# Minibinder for a Bacteroidota HTH gntR-type domain-containing protein

Target sequence: MDFKTNKPIYQQIVDFCFSKILTHEWTADERIVSVRELSTQLAVNSRTVLKAYEYLQAEDIIYPERGMGFYLSKDAMKKVMKIQKKEFFENQLADLFNIMDLLGISMDEITERYNKLKNSSS

Starting binder: SRDEEALALFEELLKEGDNAMRAFRLLEDAIDQNNVELAERMIELFEQYQGDSENYEDAKHIFEEYLEERAAQ

Folding the sequences together gives this model.
């Protein structure tokens, strides 16, 4: 029997970093928080933070500078958007459809609720 | 030896400057093997080549966490 597992801690740290990028709290070509600093801030082991930064560097979202730490890539926002859209369509939406089937929620009801939100005053 | 080969690669990575993640990987491999002497020598090399850097401070912090965990069991 296969159980749905919780997201690994390093992936949760990656999601935290994605949030900082998407909200513009981290700025392209500026230094991001160090491994040590983030480890302290999140109360997680620094090797777990390093694993998250390894992922971010492999995706070219961050880059190292000798002696200066890690910096946010110019294309980071574009890359994060692409990753997050892929995750949304391949996993989150699939999970949503399964829950909708269990609860008997139709796409018509979803569309109606979405349209009500769009019709609210700005 | 394998340790001396790892140290030679580690030293070369430190000279290149944009290989911090690969250097951290070698340090972590030494830690995962519980090779305290190799990890300590890597920290000494890091200090020698990049002792004023944030990357050295991160490496030193990683090693200190390892030593604390090791002592606590």
């Amino acid at each position: 029997m296969d159980f749905k597992t919780n997201k690994p801690i390093y992936q949760q740290i990656v999601d935290f970093c994605f949030s900082k990028i998407l909200t513009h709290e981290w700025t392209a070509d500026e230094r991001i928080v160090s491994v040590r600093e983030l480890s302290t801030q999140l109360a997680v082991n620094s090797r777990t933070v390093l694993k998250a930064y390894e992922y971010l560097q492999a995706e070219d979202i961050i880059y190292p500078e000798r002696g200066m730490g890690f910096y946010l890539s110019k294309d980071a926002m574009k890359k994060v958007m692409k990753i997050q859209k892929k995750e949304f369509f391949e996993n989150q939406l699939a999970d949503l459809f399964n829950i909708m089937d269990l609860l008997g929620i139709s796409m018509d009801e979803i569309t109606e609720r979405y349209n009500k939100l769009k019709n609210s005053s700005s | 030896s394998r340790d001396e080969e790892a140290l030679a690669l580690f030293e070369e990575l430190l000279k290149e400057g944009d290989n911090a993640m690969r250097a951290f990987r070698l340090l972590e491999d030494a830690i995962d093997q519980n090779n305290v002497e190799l990890a300590e020598r890597m920290i000494e090399l890091f200090e020698q080549y990049q002792g004023d850097s944030e990357n050295y401070e991160d490496a030193k912090h990683i090693f200190e966490e390892y030593l604390e965990e090791r002592a606590a069991q």

All structures and effects on binding described here are computed estimates that have not been tested experimentally.

## Around the target's R47, R36 and R66

The first candidate carries I31W. Binder I31, on helix 2, only grazes target R47. The predicted verdict is an impaired binder. The model finds no reliable bound arrangement, so the cause is uncertain, but the bulky indole may not fit beside the arginine.

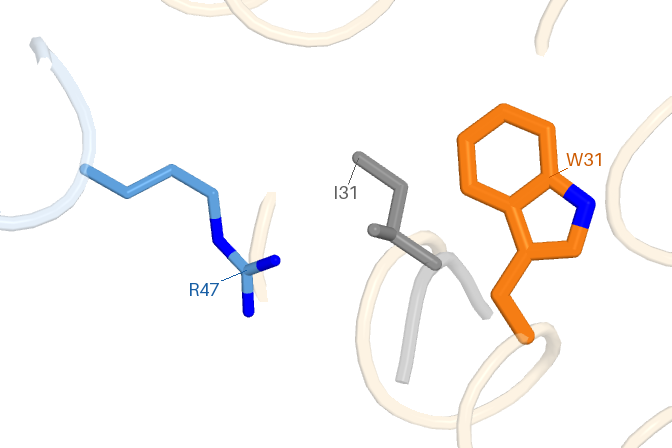
I31W near target R47, overlaid on the parent's pose, with the old side chain gray, the new one orange and target residues blue. Each close-up shows one of several predicted models, with close polar atoms joined by dashes; some don't hold up in repeat predictions, and the text doesn't count them.

E57T changes a helix 4 glutamate that makes only marginal contact with target R36. This variant should bind less tightly than the parent, and it cannot be placed on the target with confidence. So faint a contact explains little, though β-branched threonine may suit the helix poorly.

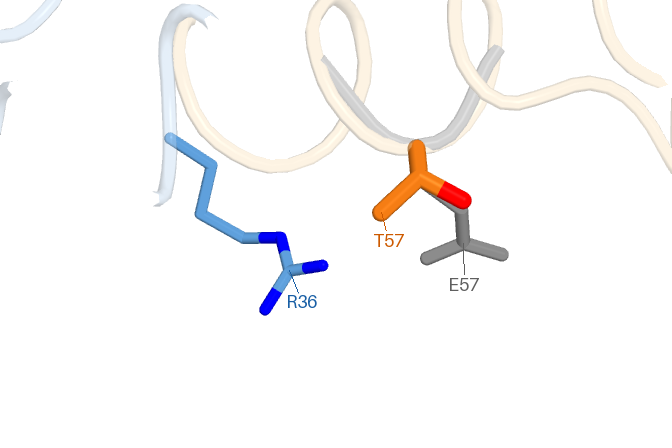
E57T with target R36.

K15F replaces a helix 1 lysine that brushes target R66. According to the prediction, the binder is no better or worse at holding the target. The phenylalanine also just brushes R66, suggesting that this position is peripheral. Elsewhere, binder E57 gains a salt bridge to target R36, and binder E54 stops packing against target S34. The parent is unchanged.

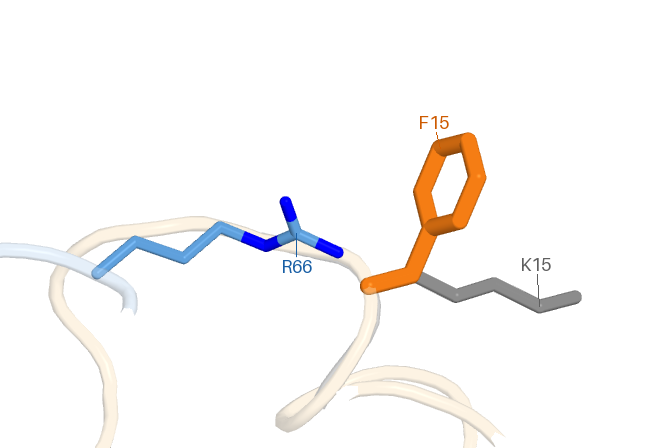
K15F with target R66.

I31E puts an acid in place of the isoleucine at the edge of target R47. The computed verdict is a weaker binder, with no dependable pose. A possible charge pair is evidently not enough. Since tryptophan also fares poorly, a moderately sized aliphatic side chain may fit best here.

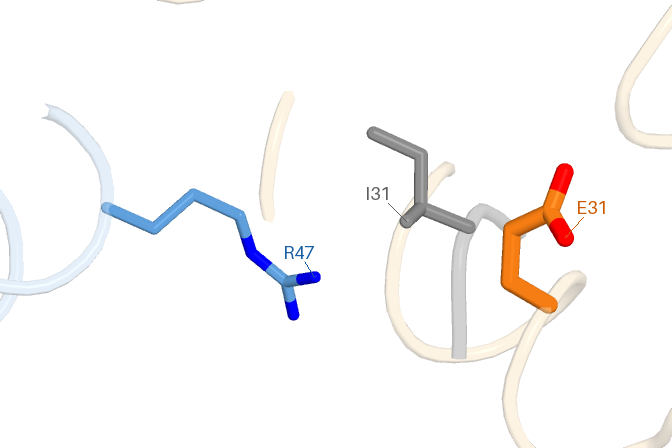
I31E near target R47, overlaid on the parent's pose.

## Helix 4 and the target's V35 to S46 stretch

D58A removes a binder carboxylate that rests against target V35 and hydrogen bonds to the backbone of R36. The variant is expected to bind less tightly than the parent. Its placement is uncertain, but alanine has no side-chain acceptor, so losing the backbone bond is a likely cause.

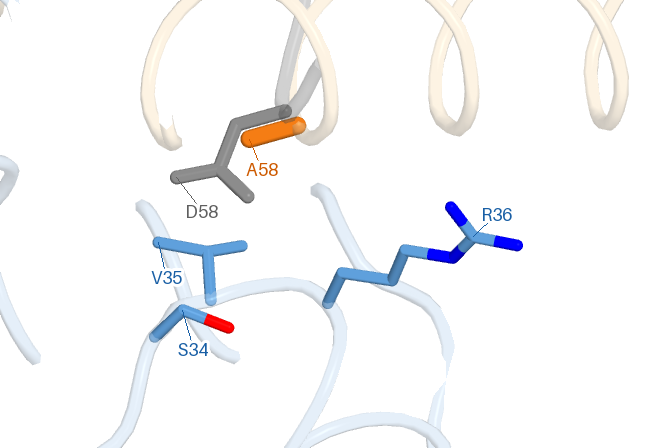
D58A with target S34, V35 and R36.

E65Q alters a binder glutamate that hydrogen bonds to target N45 and S46, including the S46 backbone, and lies against S46. The prediction has the binder holding the target less well, and no convincing complex emerges. Glutamine has nearly the same shape, which suggests that the site needs a charged group with both oxygens free to accept hydrogen bonds.

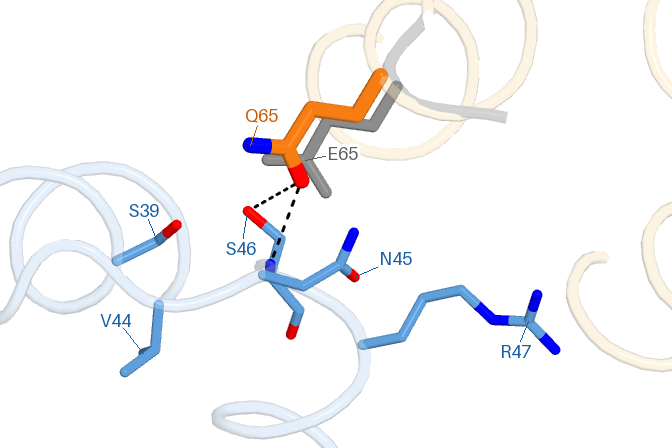
E65Q with target S39 and V44 to R47.

## The L50 and F70 patch and its flanks

M21K changes the helix 2 methionine that nestles against target L50, Y53, E54 and F70. The predicted verdict is a severely impaired binder, without a trustworthy pose. Burying a charge in this largely hydrophobic patch probably costs more than pairing with target E54 could repay.

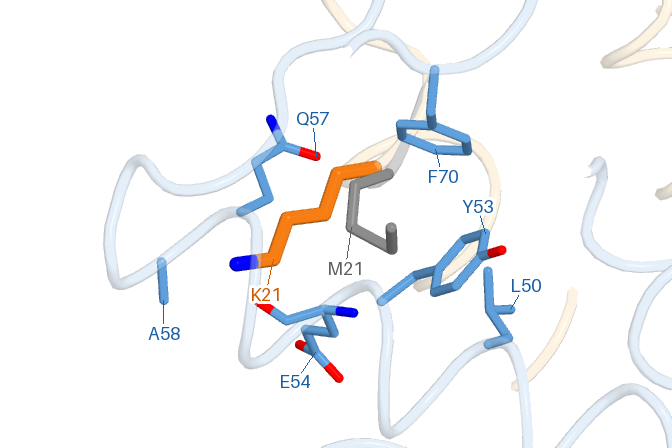
M21K overlaid on the parent's pose, with target L50, Y53, E54 and F70.

I62Q replaces a helix 4 isoleucine that leans on target R47. This candidate should bind far less tightly than the parent, and the model cannot settle on a binding mode. An arginine's hydrocarbon stem offers a nonpolar surface, which isoleucine presumably covers better than a polar amide does.

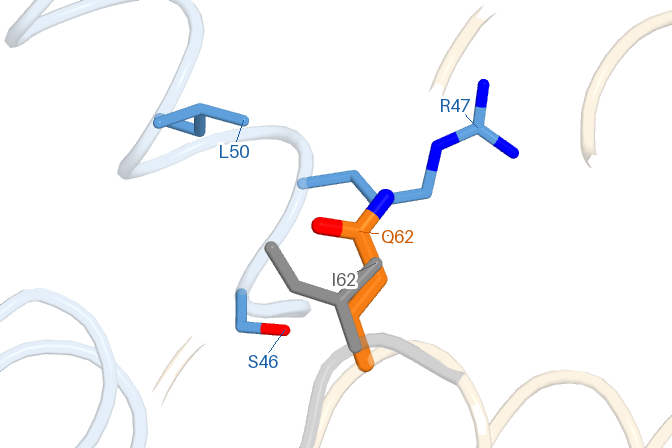
I62Q overlaid on the parent's pose, with target S46, R47 and L50.

## Acidic residues facing R36, N45 and R47

D58E lengthens the binder aspartate that meets target V35 and the R36 backbone. According to the prediction, it makes the binder much worse at holding the target. No reliable pose results. As the charge is preserved, aspartate's shorter reach seems to matter alongside the hydrogen bonding that alanine lacks.

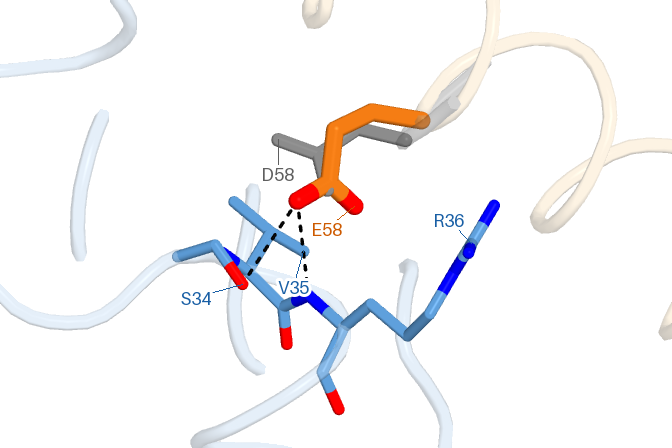
D58E with target S34, V35 and R36.

E69L replaces a helix 4 glutamate that hydrogen bonds to target N45. The computed verdict is a roughly equivalent binder. Leucine hardly reaches N45, so that bond appears dispensable, unlike those of binder E65. The mutation is not kept.

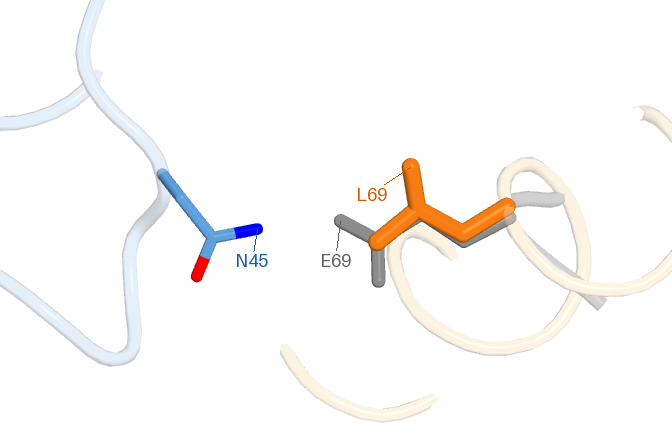
E69L with target N45.

E28D/D58K changes both binder E28, which forms a salt bridge with target R47 and lies against L50, and binder D58, at V35 and the R36 backbone. The variant should bind far less tightly than the parent, and its docking is unresolved. Lysine cannot accept the backbone bond and brings positive charge near R36, which fits the earlier losses at position 58. The effect of E28D cannot be separated out.

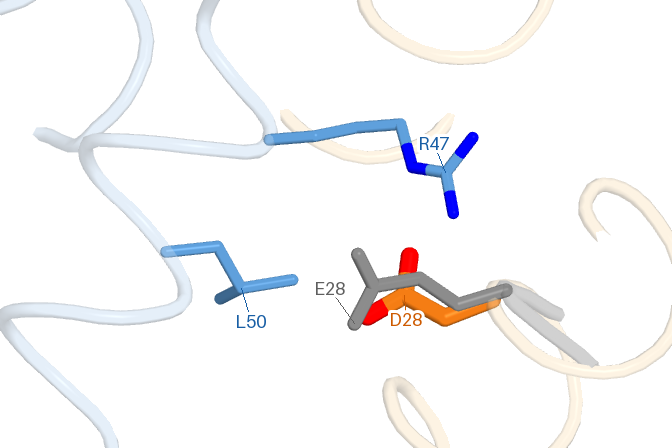
E28D overlaid on the parent's pose, with target R47 and L50.

E28A cuts that same glutamate, with its R47 salt bridge and L50 contact, down to a methyl group. The prediction makes the binder much better at holding the target, and this candidate becomes the parent. A28 only skims L50, but other binder residues engage: I31 packs against target R47, E69 forms a salt bridge with it, and M21 reaches target Q57. The long glutamate may have crowded the site, so that removing it lets the surfaces settle together.

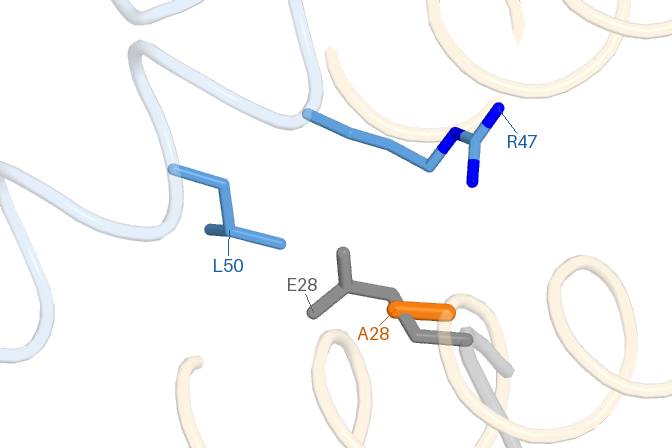
E28A with target R47 and L50.

## The target's P64 to F70 hairpin

N55F replaces a helix 4 asparagine in loose contact with target E65, G67, M68 and G69. The predicted verdict is an improved binder, and the new parent is E28A/N55F. The ring lies against target P64, G69 and F70, while binder H61 gains a hydrogen bond to target S39. Glycine leaves room for a flat ring, and proline and phenylalanine offer nonpolar surface, so added hydrophobic packing is the likely benefit.

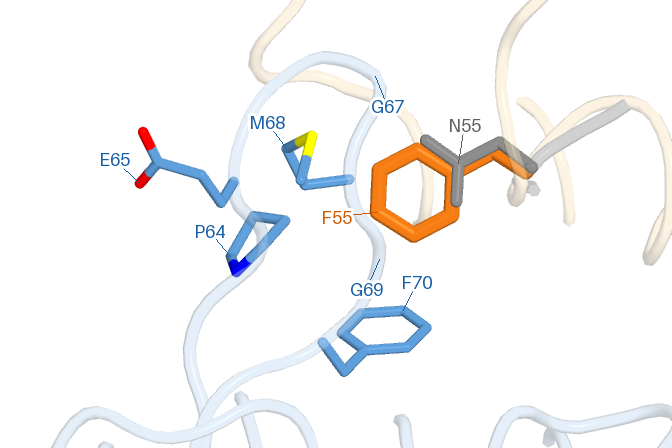
N55F with target P64, E65 and G67 to F70.

## Helices 2 and 4 across the binding face

R25Y/E65I replaces binder R25, which forms a salt bridge with target E54, and binder E65, which packs and hydrogen bonds at target N45 and S46. This variant should bind far less tightly than the parent. No credible complex is obtained. Isoleucine cannot make the glutamate's hydrogen bonds, consistent with the E65Q result, but the loss of the R25 charge may also contribute.

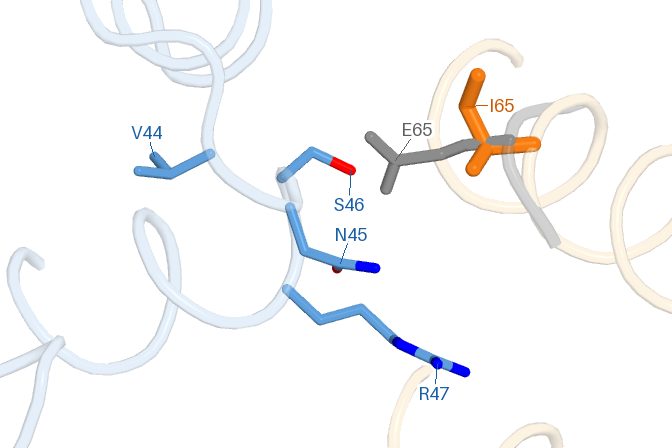
E65I with target V44, N45, S46 and R47.

D32E extends a helix 2 aspartate that forms a salt bridge with target R47. According to the prediction, the binder holds the target about as well as before. The glutamate makes no lasting contact, so this bridge probably adds little. The parent keeps D32.

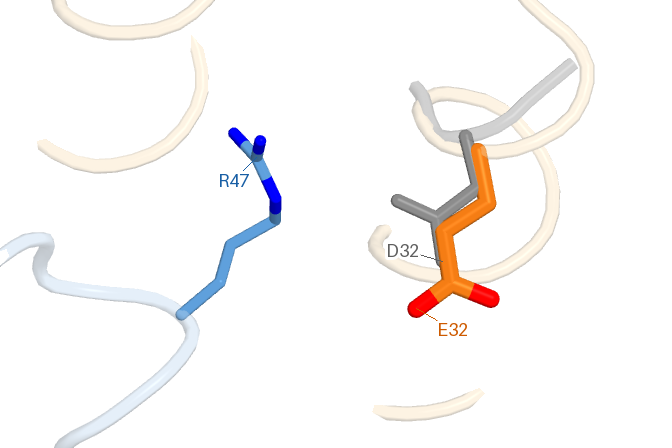
D32E with target R47.

F24M/D58E changes binder F24, which sits against target L50 and F70, together with the aspartate at V35 and the R36 backbone. The computed verdict is an impaired binder. M24 keeps L50 but loses F70, while E58 keeps the backbone bond and trades V35 packing for a hydrogen bond to target S34. Binder H61 switches from target S39 to S46, and binder R25 and F55 add packing on target E54 and G67, respectively. D58E is the likelier cause, given its effect alone on an earlier parent, though F24M is not tested separately.

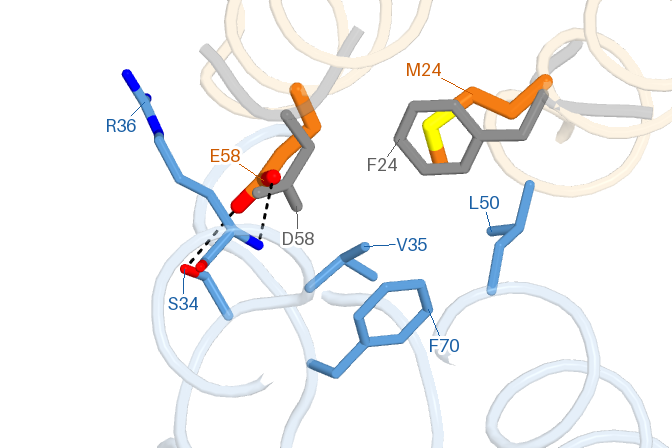
F24M/D58E with target S34, V35, R36, L50 and F70.

F24L/E57K replaces the phenylalanine on target L50 and F70 and the glutamate that grazes target R36. The variant should bind more tightly than the parent, and both mutations are kept. L24 retains only the L50 contact, and K57 packs against R36 despite their like charges. Binder E54 gains a salt bridge to R36 and a hydrogen bond through backbone, A28 meets target R47, and H61 loses its bond to target S39. A small repositioning may outweigh the repulsion, but neither mutation can be credited alone.

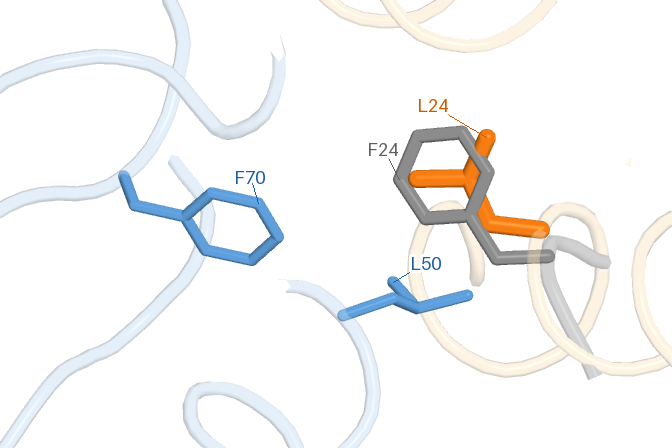
F24L with target L50 and F70.

## Resulting design

The best design overall is F24L/E28A/N55F/E57K. It has a confidently modelled interface and is predicted to bind far better than the starting binder.

Final sequence: SRDEEALALFEELLKEGDNAMRALRLLADAIDQNNVELAERMIELFEQYQGDSEFYKDAKHIFEEYLEERAAQ

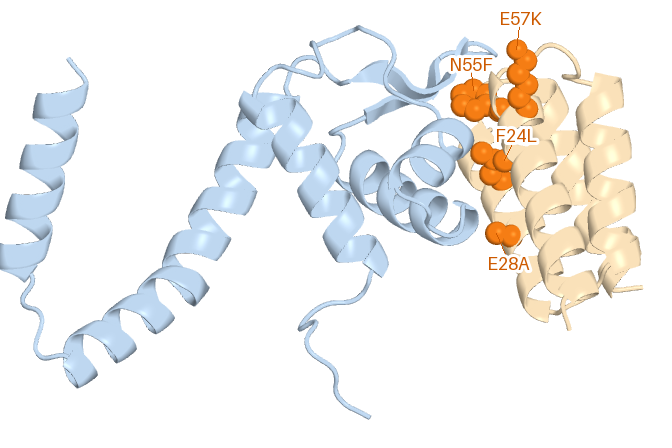
The final complex, with the target pale blue, the binder pale orange and side chains that differ from the start as orange spheres.

## What the target asks of a binder

The predictions favor nonpolar packing on the target's L50, Y53 and F70 patch and its neighboring hairpin. Binder position 21 suits methionine, position 55 an aromatic ring, and position 24 can take leucine, at least alongside K57. Around target R47, they favor a small residue at 28 and isoleucine at 31 and 62.

The key polar contacts appear to be binder D58 at the target's R36 backbone and binder E65 at N45 and S46, where even conservative replacements weaken predicted binding. Binder R25 is reasonable to keep opposite target E54, although its contribution is not isolated. Positions 15, 32 and 69 tolerate the substitutions tried.

The predictions argue against lysine at 21, glutamine at 62, tryptophan or glutamate at 31, and threonine at 57. A salt bridge need not be preserved for its own sake: giving up the one at position 28 brings the largest predicted gain.